# Design review: a minibinder for diphthamide biosynthesis protein 4

Target, diphthamide biosynthesis protein 4 from Wallemia mellicola (possibly a single domain): MKRYVKIEYIFVNHDYMRSHYEVLQVEINASQAEIRSKYLIKVKESHPDRSGSNEEVIELYKAYECLSDDQKRREYDEKLSKDNIVNRIYPQVSLDQFDVSEDEETFSLPCRCGNEYIVTADDLESGLELLSCTGCTERVHVLYEMVVE

Starting design, a 91-residue minibinder: SVEAILRESKEIFDEYEQMLKELVESAPESRKEPVRKRIMKSRYLFRVFQRLVRKRDFEWAAHIFTFMEDQIAMTQRRVARAAEEERRRNQ

Co-folded model of the target and the binder:
């Protein structure tokens, strides 16, 4: 039996899969004062002249920019949650239910109106969750996971 | 580095692609076309994964790759079930 290395392990080994809270080493319920204090300490420790890297400082800045603004922080925390209101309003379809075209590498799913839903590479890259029919106002929530065995 | 992730993930994907090609050959005739389509879908998803890694969108990249792996695993299970059913009929 062949063993396949989980792709997540590759990203963890290269330090690319950390939340903003993990980057700043604060708890998810940290106060703004804690976030600011930790940011200042870590930026000082990560100075390029002291063996820090430009990527590390950029990552610290991005985490602080997001978490220091209460509105951005709320939006970020919502994205960390897997539940969202769209799942209750629109029919859910898995991307696995879409067909690949014979002559083009596009994904399509028939709509009950007679037209179709189409997912492009740009849609997949953006993580498009709400997909509109090409010929009517119907919408579906696209899931990027296997729904049913 | 991005280059390391691309190299390592390509090695993993090449193993999946080879396994799927072998699966086409061994699968019952009724399951060969679904496996060929899986190869096409997996190649497409892997190219999207690579674009995401180059854009440094690692969380979404990992999700896309994991979804591809889940689809491949399901395809293997469906072929195994069909092959077992065929063997039972031939007893």

The target site combines hydrophobic residues (I7, I10, F11, V100, F107, L124, Y144, M146) with many acidic ones (D96, E104, E105, D122, E125, E149). The binder addresses it with three helices, mainly the second and third.

All structures and effects on binding here are computed, not measured. Each design is made from, and compared with, the incumbent, the best design up to that point.

## 1. M40→R and M74→R

In complex with the target, the M40→R, M74→R variant is predicted to enhance affinity. On helix 2, position 40 trades contact with target V100 for E104. On helix 3, R74 keeps methionine's contacts with target M146 and E149, adding salt bridges to D96 and E149 and a hydrogen bond to the V147 backbone. Long, positive side chains plausibly suit this acidic surface, though neither replacement can be credited alone. Both are carried forward.

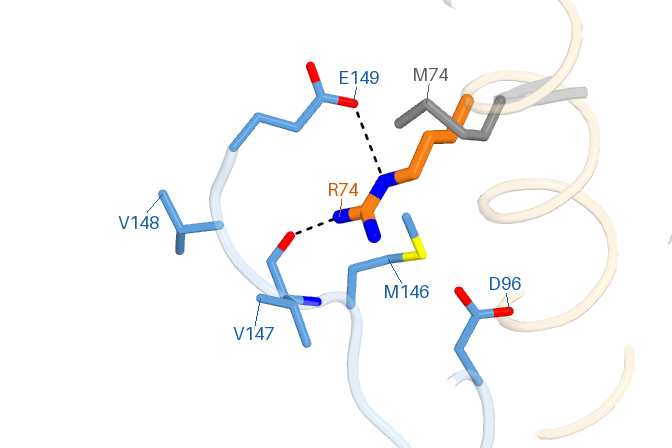
M74→R near target D96, M146, V147 and E149, with the old side chain gray, the new one orange and target residues blue. Each close-up shows one of several predicted models, with close polar atoms joined by dashes; the discussion ignores those that don't recur across predictions.

## 2. F67→Y

Versus the incumbent, F67→Y is predicted to bind worse. F67, on helix 3, lies against target L95, D96, Y144, E145 and M146. Tyrosine hydrogen-bonds to the D96 backbone but no longer nestles against D96 or M146, and binder R74 loses its D96 salt bridge. The added hydroxyl seems to disturb more than it supplies. F67 stays.

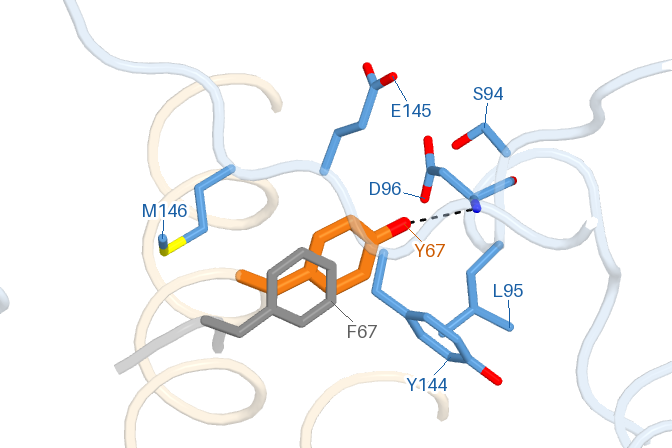
F67→Y among target L95, D96, Y144, E145 and M146.

## 3. R47→K and F65→T

With R47→K and F65→T, modelled binding weakens. Lysine preserves helix 2's salt bridge to target E104 but lacks arginine's hydrogen bond to that residue's backbone. On helix 3, threonine still touches target I7, with much less hydrophobic surface than phenylalanine offers. Either could explain the decline, and neither is kept.

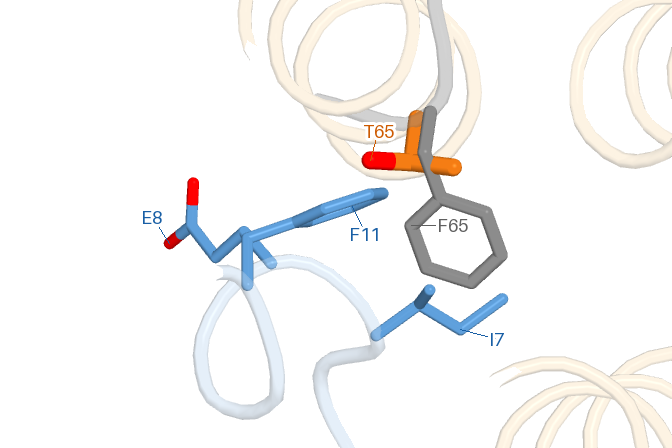
F65→T beside target I7, E8 and F11.

## 4. K55→H

The K55→H variant is expected to reduce affinity. K55, on helix 2, forms a salt bridge with target E125, which the shorter, mostly neutral histidine is poorly suited to reproduce. The variant cannot be placed reliably on the target, so that explanation is tentative. The incumbent stands.

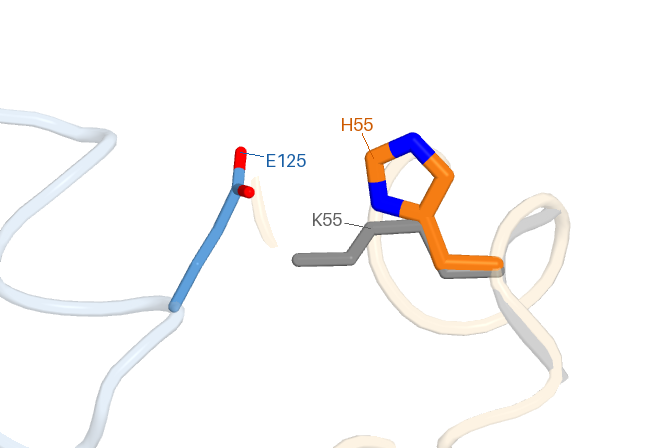
K55→H near target E125, with the variant laid onto the earlier design's pose.

## 5. F49→M and R51→L

Against the incumbent, F49→M with R51→L is predicted to bind far worse. On helix 2, F49 rests against target I7 and F11, while R51 makes salt bridges to target D122 and E125. The pair removes both an aromatic ring and a charge, and no dependable pose emerges to apportion the loss. Both are dropped.

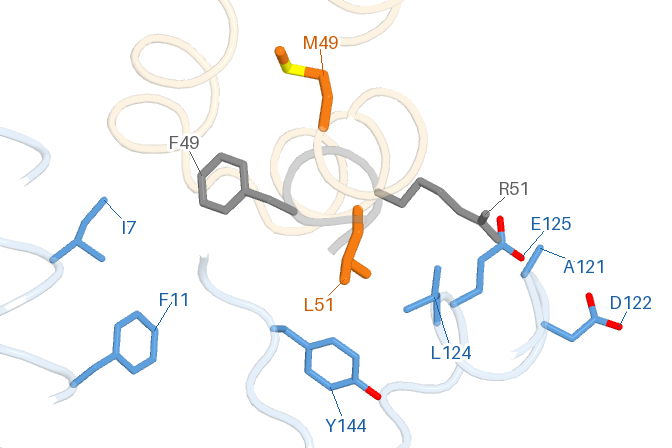
R51→L and F49→M with target I7, F11, D122 and E125.

## 6. K55→Y

With K55→Y, computed binding weakens sharply. Tyrosine is bulky and uncharged, so it cannot retain the salt bridge to target E125. That may matter in this incumbent, but the complex is too uncertain to show what tyrosine does instead. K55 stays.

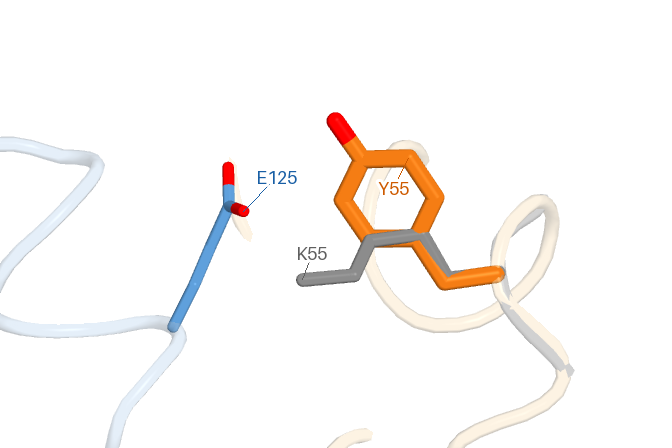
K55→Y near target E125, with the variant laid onto the earlier design's pose.

## 7. R38→Q and L52→I

The R38→Q, L52→I variant is predicted to enhance affinity greatly. Both positions lie on helix 2. Glutamine gives up arginine's salt bridge to target D96 and finds no lasting partner, while isoleucine touches target E125 as leucine does. Binder K41 and R74 also lose hydrogen bonds to the target backbone. These contacts do not explain the gain or show which replacement supplies it. The pair becomes part of the incumbent.

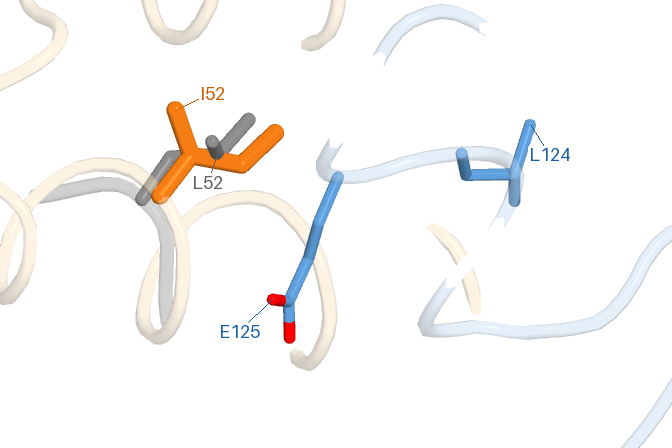
L52→I beside target L124 and E125.

## 8. Y44→L

Versus the incumbent, Y44→L is predicted to bind far better. Tyrosine reaches from helix 2 to target V100, E104 through F107, A121 and L124, hydrogen-bonding to the E105 and A121 backbones. Leucine touches only the E104 to F107 stretch. Meanwhile, binder R40 gains contact with target V100, binder R47 forms a salt bridge with target E105, and binder V48 meets target E125. A smaller hydrophobic side chain may let the surrounding helix settle better. L44 is carried forward.

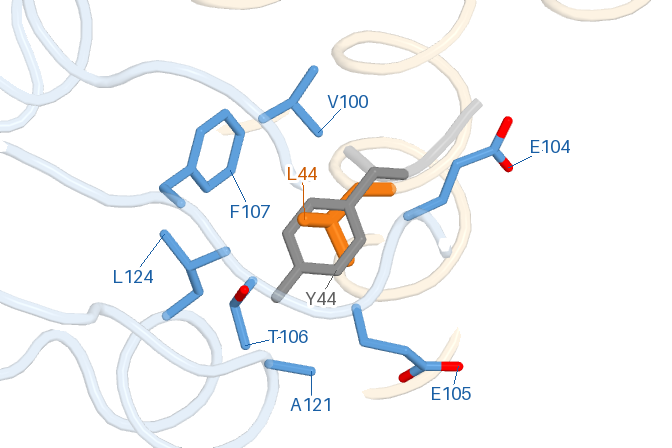
Y44→L among target V100, E104, E105, T106, F107, A121 and L124.

## 9. L44→R and F67→H

With L44→R and F67→H, predicted binding weakens greatly. R44 gains a salt bridge to target E105 and hydrogen bonds to the E104 and E105 backbones, but binder R47 loses its own E105 bridge, suggesting the arginines compete. The smaller, more polar H67 loses contact with target D96 and M146. Either replacement could be responsible, and both are discarded.

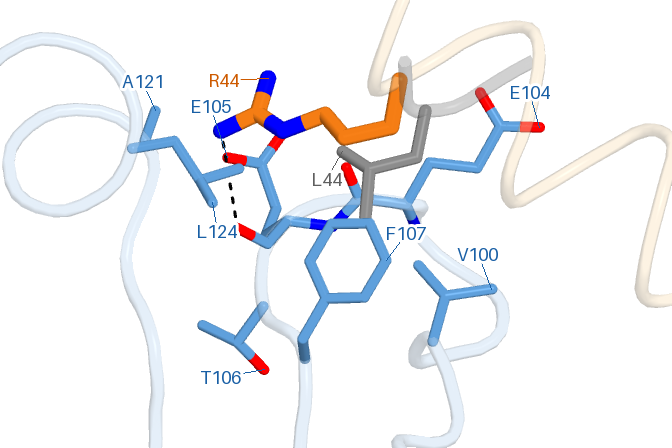
L44→R with target E104, E105, T106 and F107.

## 10. E59→P and R74→N

The E59→P, R74→N variant is computed to be about affinity-neutral. On helix 3, position 59 leaves target H14 and, as proline, only grazes target Y16 and M17. N74 keeps contact with target M146 but loses the D96 salt bridge. That bridge appears dispensable here, unless new helix 1 contacts with target I10 and Y16 compensate. The incumbent is unchanged.

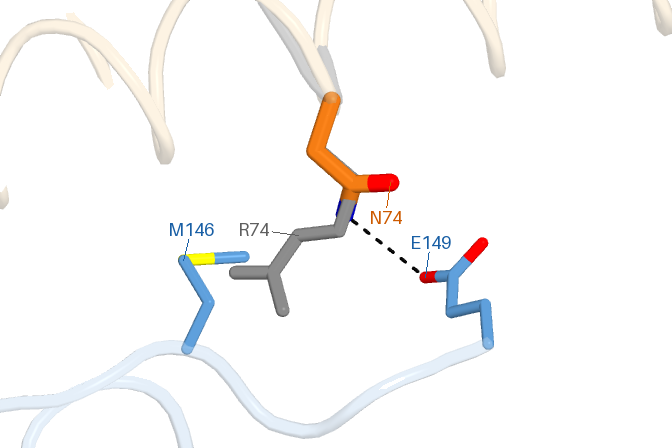
R74→N near target M146 and E149, with the old binder laid onto the new pose.

## 11. I5→M and E69→I

Compared with the incumbent, I5→M with E69→I is predicted to bind about equally well. I5, on helix 1, contacts target I10 and F11, whereas methionine merely brushes I10. On helix 3, position 69 loses its faint contact with target I7. Binder I12 now meets that residue, perhaps offsetting the losses. Neither replacement is adopted.

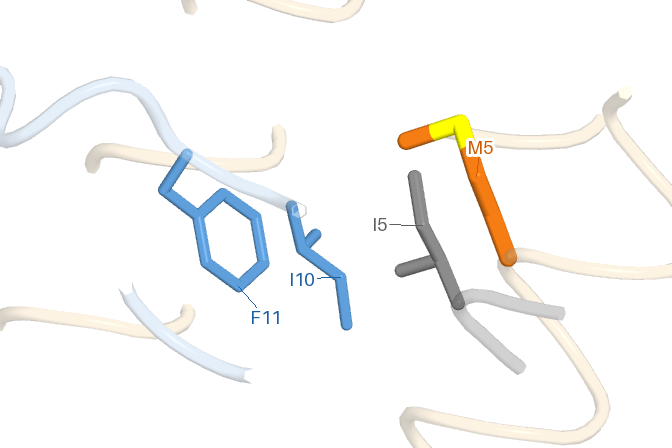
I5→M beside target I10 and F11.

## 12. V53→D and F67→V

With V53→D and F67→V, modelled binding weakens greatly. Valine at 67 only skims target Y144 and E145, the pose shifts, and binder Q71 loses its hydrogen bond to target D96. Losing the ring is a plausible cause. Position 53 has no stable target contact before or after, but aspartate there could destabilize helix 2, so the cause remains unresolved. Neither is kept.

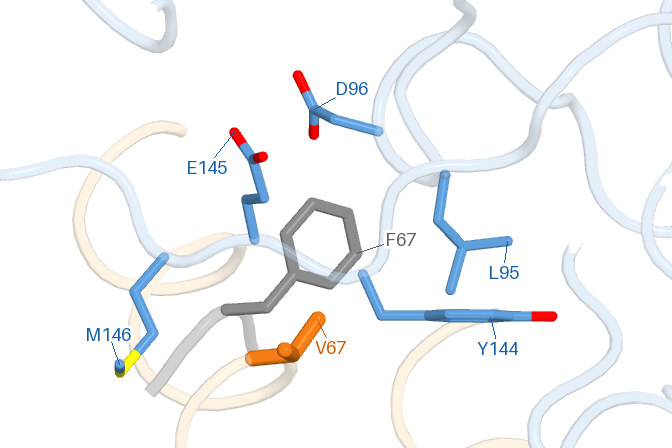
F67→V with target L95, D96, Y144, E145 and M146.

## 13. R51→L

The R51→L variant is predicted to reduce affinity greatly. Leucine cannot replace arginine's salt bridges to target D122 and E125, and the complex has no reliable pose. Unlike design 5, this isolates the replacement, supporting the inference that this acidic pair needs a positive partner. R51 stays.

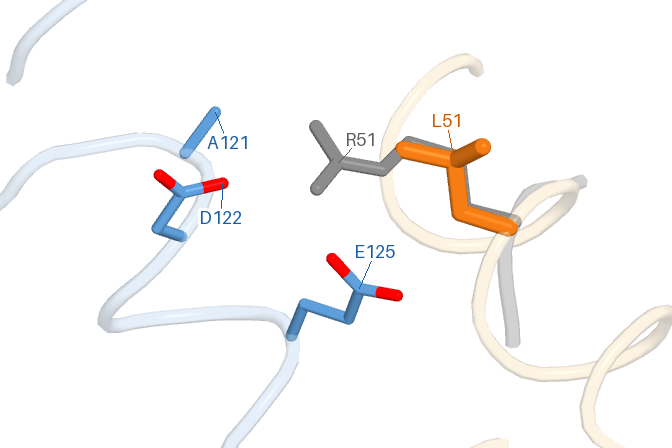
R51→L near target A121, D122 and E125.

## 14. K41→G

Versus the incumbent, K41→G is expected to bind about equally well. K41 lies on helix 2 against target V100 and F107, which glycine scarcely reaches. Binder L44 picks up contact with target L124. The lysine's packing seems to add little or to be readily compensated. The incumbent stands.

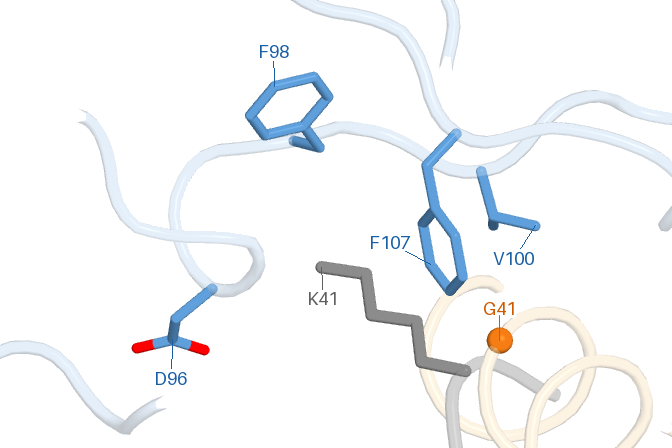
K41→G near target D96, F98, V100 and F107.

## 15. E59→T and A61→T

With E59→T and A61→T, predicted binding weakens. T59 loses contact with target H14, T61 touches target F11 as alanine does, and binder W60 loses its hydrogen bond to the target E125 backbone. Design 10 also loses H14 without a net penalty, so branched threonines disturbing helix 3 around W60 may be the better explanation. Both are dropped.

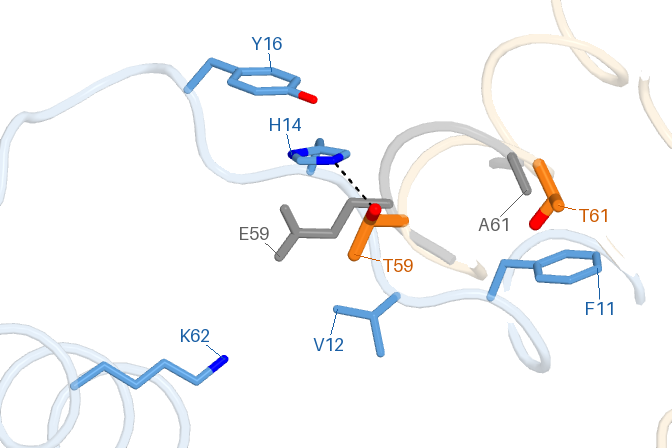
E59→T and A61→T near target F11, H14 and Y16.

## 16. K55→Y and R78→Q

The K55→Y, R78→Q variant is predicted to be about affinity-neutral. Y55 rests against target E125 without a salt bridge, and position 78 on helix 3 loses a marginal contact with target E149. Binder I5, I12 and F49 gain contacts with target Y16, I10 and I7, respectively. The contrast with design 6 suggests that the need for K55 depends on context, through either the changed incumbent or Q78. Neither replacement is adopted.

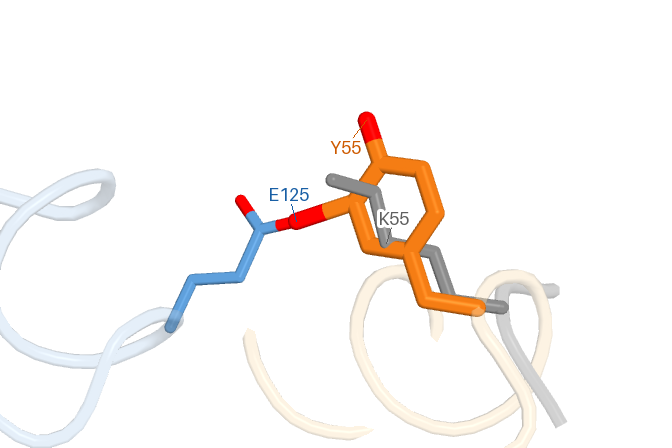
K55→Y beside target E125.

## The resulting binder

Design 8 is the best overall, carrying R38→Q, M40→R, Y44→L, L52→I and M74→R. It is predicted to bind far better than the start, with a confidently modelled interface.

Final sequence: SVEAILRESKEIFDEYEQMLKELVESAPESRKEPVRKQIRKSRLLFRVFQRIVRKRDFEWAAHIFTFMEDQIARTQRRVARAAEEERRRNQ

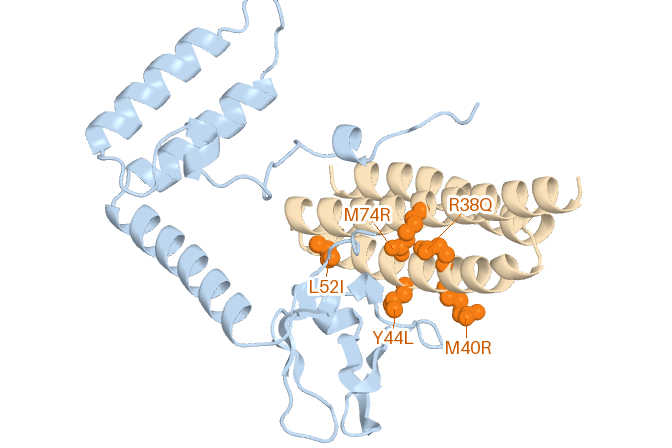
The final complex, with the target pale blue, the binder pale orange and side chains that differ from the start as orange spheres.

## What this target wants

The predictions most clearly favor three binder residues: arginine at 51 facing target D122 and E125, phenylalanine at 67 against target L95, D96 and Y144 through M146, and a compact hydrophobic leucine at 44 along target E104 to F107. They also favor R40 with R74, and Q38 with I52, though only as pairs. Binder R47 and W60 supply hydrogen bonds to the target backbone, while F49, A61 and F65 cover target I7 and F11; their individual contributions are untested.

Positions 5, 41, 69 and 74 look more tolerant, and lysine is the safer choice at 55. The predictions argue against removing the charge at 51, making 67 smaller or more polar, restoring tyrosine at 44, or placing threonines at both 59 and 61. Despite the acidic site, they do not reward every salt bridge, so favor side chains that fit without displacing their neighbors' contacts.